A minibinder against a winged helix-turn-helix regulator

Our target is a winged helix-turn-helix transcriptional regulator from the Bacteroidota/Chlorobiota group, possibly just one domain of it.

Target: MRIFAKTDVEMDNVELNAKKLEQLASRLKAIAHPVRIAIIEMLSNDSRLSVTEIYQLLDIEQAAASHHLNIMKNKGILESRREGKKIFYSLQNESLSEIIQCVNKCKD

Starting binder: QKAAAFVKFLSQALEFLSSLNASEAELERFEERLLSLIEVLGPNSDSREVRKLIEVLQAFVDVFRAMRAFRASQ

Here is the predicted structure of the unmutated complex.
Amino acid sequence: MRIFAKTDVEMDNVELNAKKLEQLASRLKAIAHPVRIAIIEMLSNDSRLSVTEIYQLLDIEQAAASHHLNIMKNKGILESRREGKKIFYSLQNESLSEIIQCVNKCKD
Amino acid sequence: QKAAAFVKFLSQALEFLSSLNASEAELERFEERLLSLIEVLGPNSDSREVRKLIEVLQAFVDVFRAMRAFRASQ
């Protein structure tokens, strides 16, 4: 009967959901800053930008931009790629995919 | 039942974040809903899943507050 199957699935989902919920919370905290929101908006639509372009467009100090970019990269929100003498940043697609997957699994 | 409501709300919040087109009124309304959910769930729950859910909801509140702060600076 449906009742027994629900109980077994809920126990398994509880442990998995807690770990994924913790990861989701950590990533959300990494973007919870107005400068970091601005960076995400600038990098939307598959855009990529150099550190110079980012701090110039935001009109902030280079050190401040680098600080935010490093936090976001270390938390898996952004990725970087060296192309010649410049480093470019973009949104990490795996991070967005993992967030969507967590929501879909919780929907079950 | 609370898990299903949470998933529906998270889906709406993620669509909102991905669009980045929300109005100030929509941001405020989502923040109010998040705070109300946190209050209903109770911060002293014995369930690890519920405690982590509250952490996610609080993180969303911080994101919406950051979005409002960003727009106020524009």

The binder lays its third helix along a largely hydrophobic strip of the target, from Ala18 past Leu28 to Pro34 and Glu41. Its first helix rests on the target's C-terminal end.

Nothing here is measured: the structures are computed, and each outcome is inferred from the predicted interface. Every variant modifies the baseline, the best binder so far.

1. After changing lysine 52 to tyrosine, alanine 59 to leucine, alanine 66 to tryptophan and alanine 69 to isoleucine, the binder is predicted to bind much more loosely. Leu59 and Trp66 reach more target residues, but the binder shifts, Ile69 loses the target's Pro34, and three unchanged positions lose contacts. Added bulk may disturb a close fit.

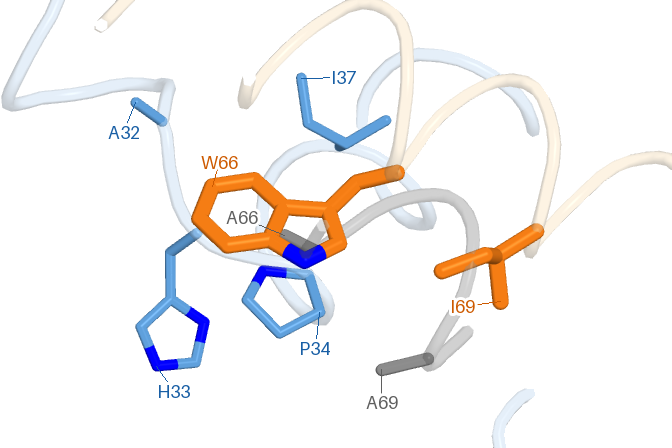
Alanine 66 to tryptophan and alanine 69 to isoleucine near target Pro34, with old side chains gray, new ones orange and target residues blue. Only one of the repeated predictions is pictured each time, with dashes for its possible hydrogen bonds; a bond that most other predictions lack is treated as absent in the text.

2. Leucine 10 to histidine, valine 63 to alanine and phenylalanine 70 to methionine, placed in the baseline, shift predicted binding very unfavorably. No reliable pose emerges. Val63 had covered the target's Leu28, Ile31 and Ala32, and alanine may leave a gap there.

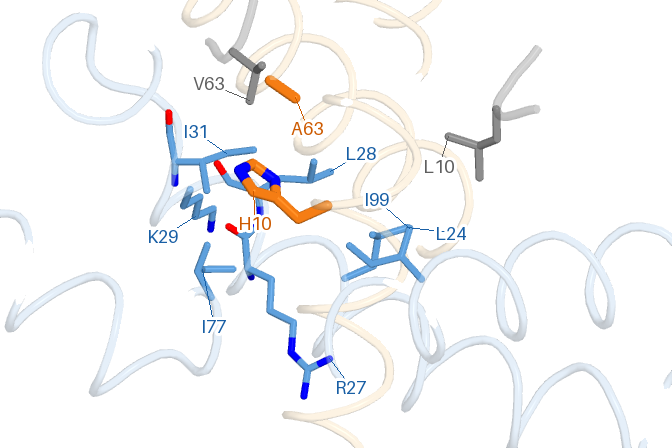
Valine 63 to alanine and leucine 10 to histidine, overlaid on the earlier pose near target Leu28, Ile31 and Ile99.

3. Against the baseline, valine 56 to isoleucine, alanine 59 to tyrosine, alanine 66 to methionine and phenylalanine 70 to alanine lose badly on predicted binding. The binder's placement becomes uncertain. Three snug positions grow, while the ring covering the target's Pro34, Ile37 and Ala38 disappears; either could hurt.

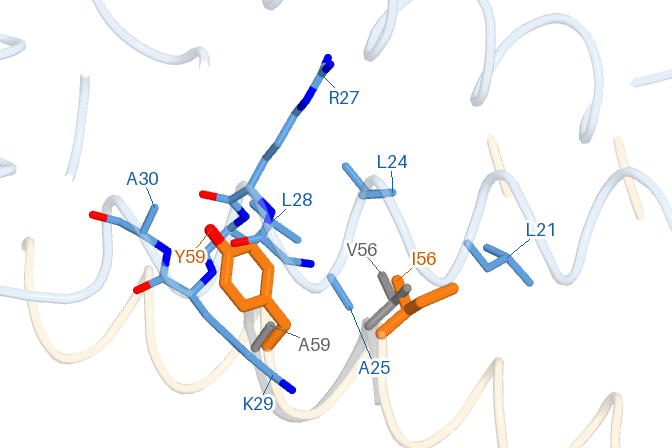
Valine 56 to isoleucine and alanine 59 to tyrosine, overlaid on the earlier pose near target Leu21, Ala25 and Leu28.

4. After valine 7 to alanine, glutamate 55 to leucine and phenylalanine 60 to leucine, the binder is expected to bind about as before. Leu60 still meets the target's Leu28. Position 7 releases the target's Cys106 and Lys107, while Lys52 gains a possibly compensating salt bridge to the target's Glu22. We keep the baseline.

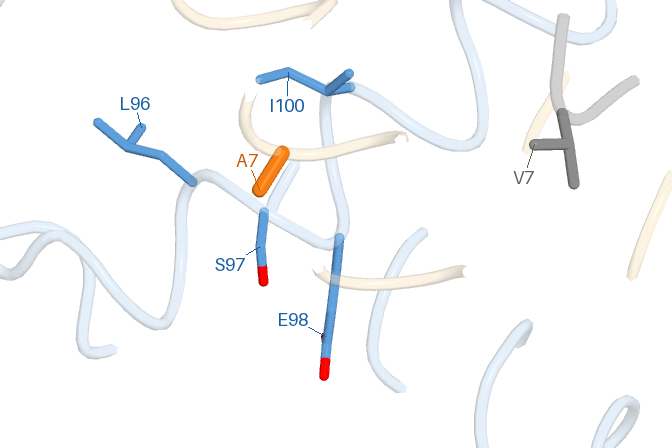
Valine 7 to alanine near target Leu96 and Ile100, with the old binder on the new pose.

5. Leucine 20 to isoleucine, phenylalanine 60 to tyrosine and alanine 66 to glutamine turn predicted binding sharply for the worse. We get no dependable pose. Conceivably, the new hydroxyl is unwelcome beside the target's nonpolar Leu28, which Phe60 had touched.

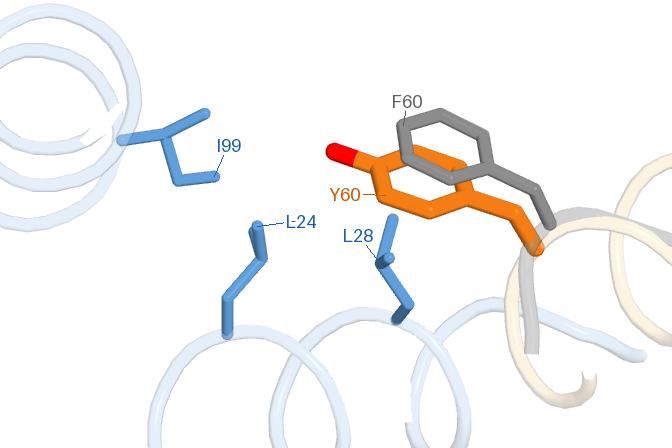
Phenylalanine 60 to tyrosine, overlaid on the earlier pose near target Leu24 and Leu28.

6. Leucine 53 to phenylalanine, valine 56 to isoleucine and alanine 59 to leucine are predicted to lose to the baseline by a wide margin. The complex is too uncertain to read. All three enlarge side chains facing the target's Leu21 to Leu28 stretch, which suggests crowding.

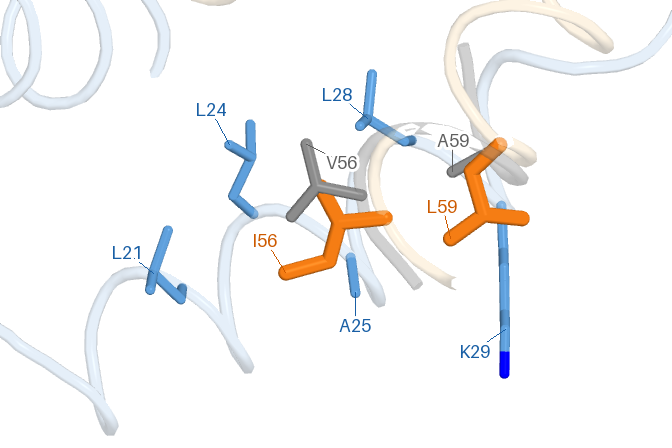
Valine 56 to isoleucine and alanine 59 to leucine near target Leu21, Ala25 and Leu28.

7. With alanine 3 to asparagine, valine 7 to leucine and valine 63 to glutamate, modelled binding is far looser. No convincing arrangement appears. Burying a charge where Val63 met the target's Leu28 and Ile31 is a plausible cost.

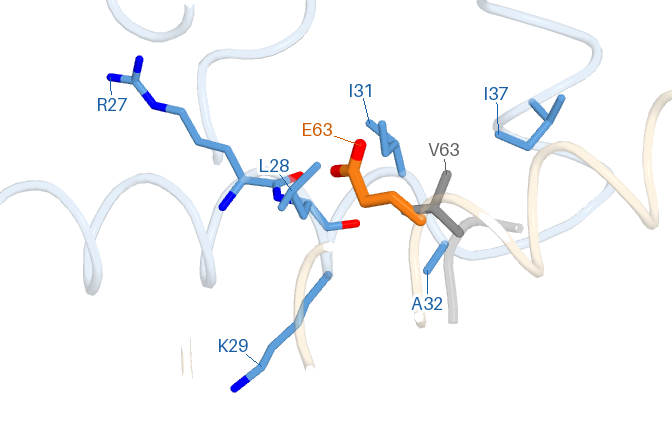
Valine 63 to glutamate, overlaid on the earlier pose near target Leu28, Ile31 and Ala32.

8. Valine 7 to isoleucine, serine 11 to isoleucine, alanine 66 to leucine and methionine 67 to phenylalanine shift predicted binding strongly downward. The pose is unresolved. Ala66 and Met67 had fitted against the target's Ala32 to Ile37 region, where bulkier groups may lack room.

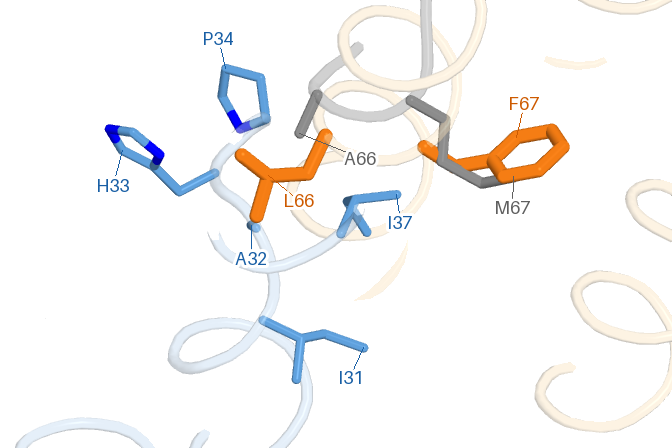
Alanine 66 to leucine and methionine 67 to phenylalanine, overlaid on the earlier pose near target Ala32 and Ile37.

9. Against the baseline, valine 7 to tryptophan, serine 11 to leucine, alanine 59 to tryptophan and alanine 69 to histidine are expected to lose heavily. The binder finds no clear seat. Bulk is added on both contacting helices, so we cannot single out a cause.

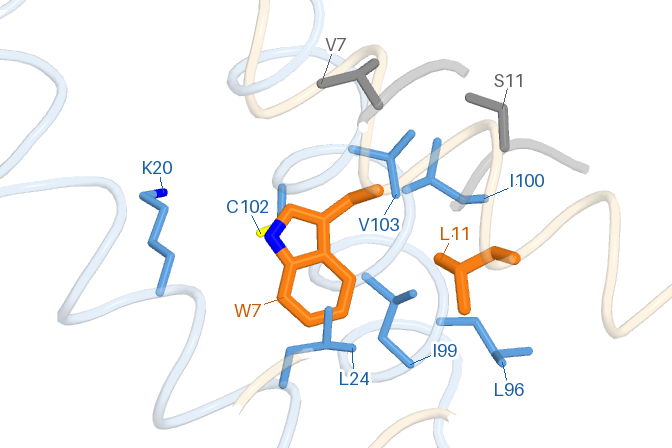
Valine 7 to tryptophan and serine 11 to leucine, overlaid on the earlier pose near target Ile99 and Val103.

10. After glutamate 15 to arginine, leucine 17 to isoleucine, aspartate 62 to glutamate and phenylalanine 70 to tyrosine, the binder is predicted to bind tighter. Tyr70 keeps the ring's packing and adds a hydrogen bond to the target's Glu41. That may help, though Leu53 also settles onto the target's Leu21. The other replacements only graze the target. All four enter the baseline.

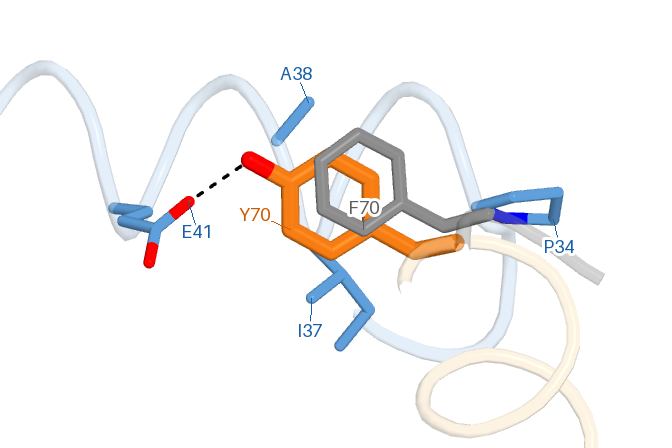
Phenylalanine 70 to tyrosine among target Pro34, Ile37, Ala38 and Glu41.

11. Leucine 20 to phenylalanine, valine 63 to isoleucine and tyrosine 70 to aspartate shift predicted binding very unfavorably. Ile63 keeps its partners and Phe20 reaches the target's Ile37. Asp70, however, loses the hydrogen bond and some packing, and puts a negative charge beside the target's Glu41, probably repelling it.

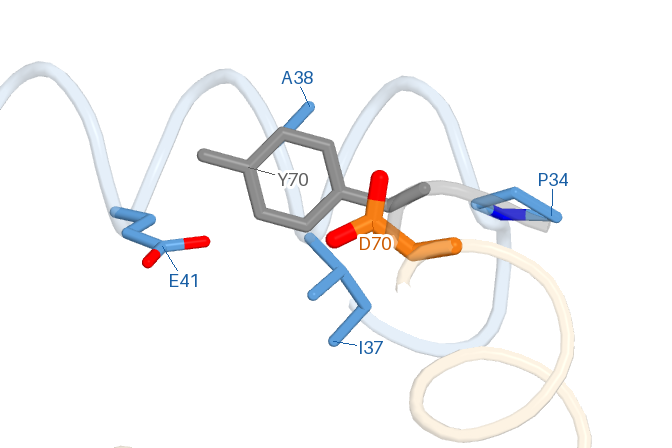
Tyrosine 70 to aspartate near target Pro34, Ile37 and Glu41.

12. Against the baseline, alanine 3 to proline, alanine 4 to asparagine and asparagine 44 to arginine win on predicted binding. These loop residues make little contact, so the benefit seems indirect. As the binder shifts, Phe9 meets the target's Ile3, Leu10 its Ile100, and Leu14 trades its Ile99 for Leu96. We carry all three replacements forward.

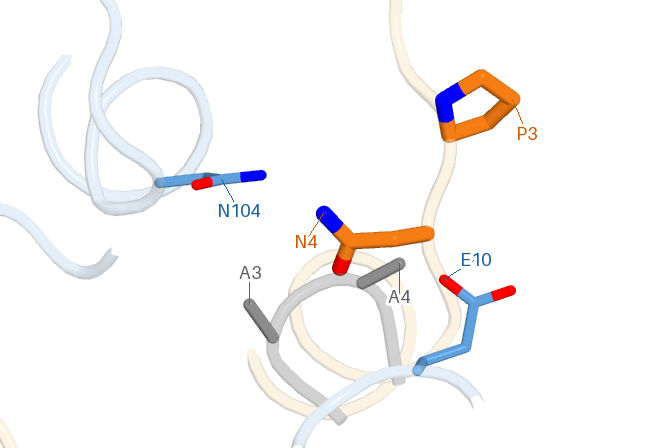
Alanine 3 to proline and alanine 4 to asparagine near target Glu10 and Asn104, with the old binder on the new pose.

13. After lysine 8 to arginine, serine 19 to methionine and glutamate 49 to isoleucine, the binder is predicted to bind more loosely. Arg8 and Met19 stay clear of the target, while position 49 moves from its Leu16 to Asn17 and Ala18. The three newly gained first-helix contacts vanish, perhaps explaining the decline.

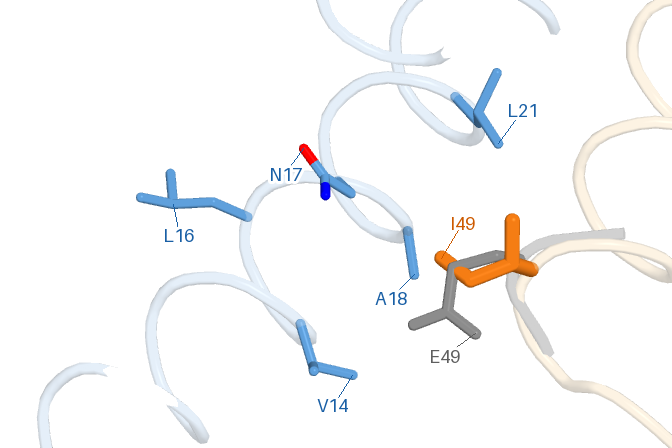
Glutamate 49 to isoleucine near target Leu16, Asn17 and Ala18.

14. Leucine 20 to lysine, asparagine 21 to leucine, leucine 37 to lysine and valine 40 to proline shift predicted binding unfavorably. Both lysines give up hydrophobic packing, position 20 on the target's Ile40 and position 37 on its Phe4. Proline may also strain the binder's second helix.

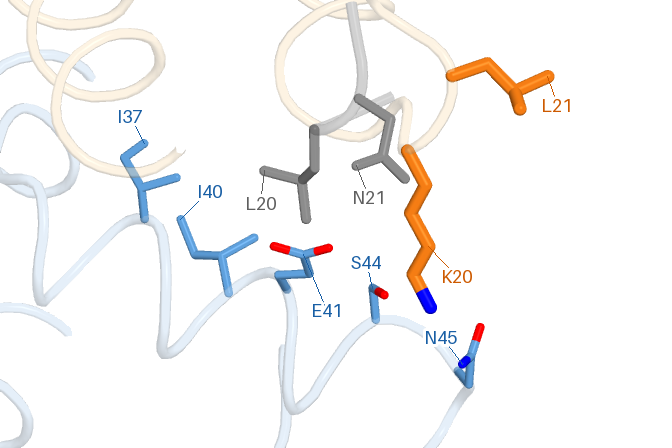
Leucine 20 to lysine and asparagine 21 to leucine near target Ile40, Glu41 and Ser44.

15. Against the baseline, leucine 10 to phenylalanine, leucine 20 to isoleucine and glutamate 62 to aspartate lose on computed binding. Ile20 keeps its partners and position 62 remains peripheral. Position 10 slides from the target's Ile100 to Val103, and Leu14 leaves the target's Leu96, suggesting a poorer seat for the first helix.

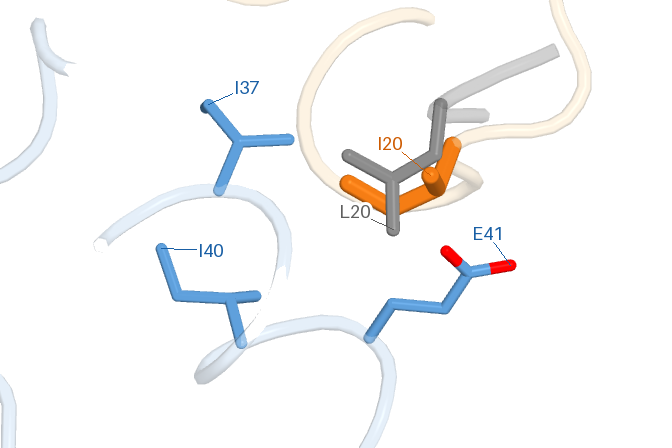
Leucine 20 to isoleucine beside target Ile37, Ile40 and Glu41.

16. With leucine 20 to isoleucine, leucine 41 to isoleucine, arginine 48 to phenylalanine and glutamate 49 to leucine, the binder is expected to bind much more loosely. Phe48 cannot keep arginine's salt bridge to the target's Glu22. Ile20 disengages, position 41 swaps the target's Met11 for Phe4, and three first-helix contacts disappear.

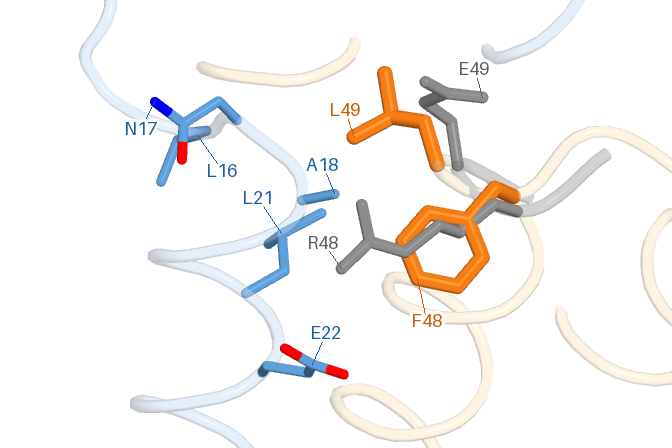
Arginine 48 to phenylalanine and glutamate 49 to leucine near target Ala18 and Glu22, with the old binder on the new pose.

17. Serine 11 to phenylalanine, valine 56 to tryptophan and tyrosine 70 to phenylalanine move predicted binding steeply downward. No trustworthy pose remains. Phe70 lacks the hydrogen-bonding hydroxyl, but the starting design accommodated it, so crowding is the likelier cause, perhaps where Val56 met the target's Leu21, Leu24 and Ala25.

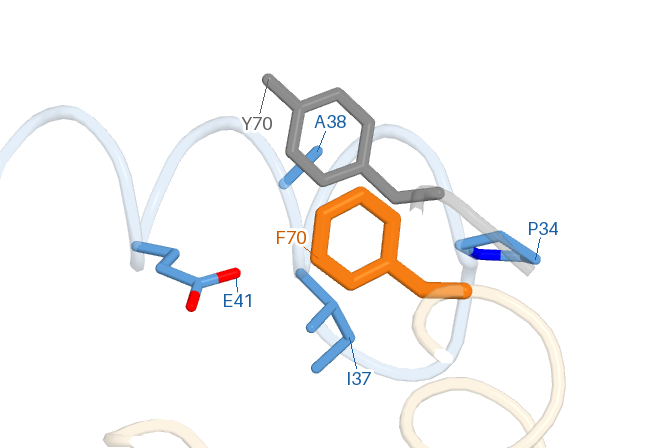
Tyrosine 70 to phenylalanine near target Pro34, Ile37 and Glu41.

18. Against the baseline, phenylalanine 9 to methionine, leucine 53 to phenylalanine, glutamate 55 to aspartate and valine 63 to leucine lose on predicted binding. Met9 releases the target's Ile3, Phe53 loses its Leu16, and Leu63 exchanges its Leu28 for Ile37. Staying hydrophobic apparently does not preserve the fit.

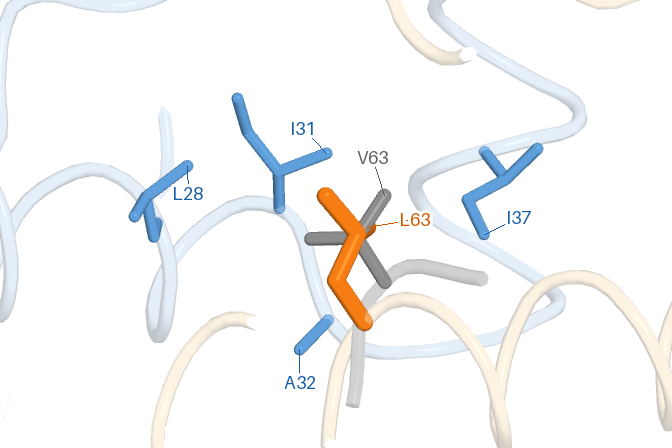
Valine 63 to leucine among target Leu28, Ile31, Ala32 and Ile37.

The best design overall is variant 12, which includes the replacements from variant 10 and has a confidently predicted interface.

Final binder: QKPNAFVKFLSQALRFISSLNASEAELERFEERLLSLIEVLGPRSDSREVRKLIEVLQAFVEVFRAMRAYRASQ

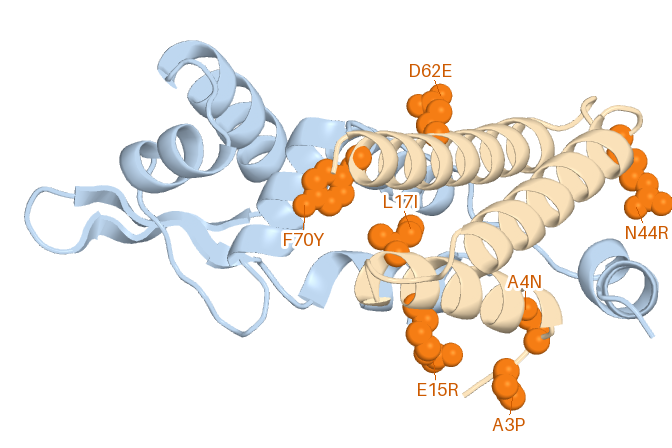
The final complex, target pale blue and binder pale orange, with side chains that differ from the start as orange spheres.

So what does this target want? Replacements always came in groups, so individual preferences remain inferences. The predictions favor compact, nonpolar side chains along the binder's third helix: valines at 56 and 63 and alanines at 59, 66 and 69, covering the target from Leu21 to Pro34. Phe60 and Met67 add packing on the target's Leu28 and Ile37. At either end, the predictions favor polar partners for the target's glutamates: Arg48 for Glu22, and Tyr70, with both ring and hydroxyl, for Glu41.

Around this core, they favor hydrophobic support from the binder's Phe9, Leu10 and Leu14 on the target's Ile3, Ile100 and Leu96, and from leucines 20, 37 and 41 on its Ile40, Phe4 and Met11. They argue against bulk at the compact positions, charge on the hydrophobic patches, and an acidic side chain facing the target's Glu41.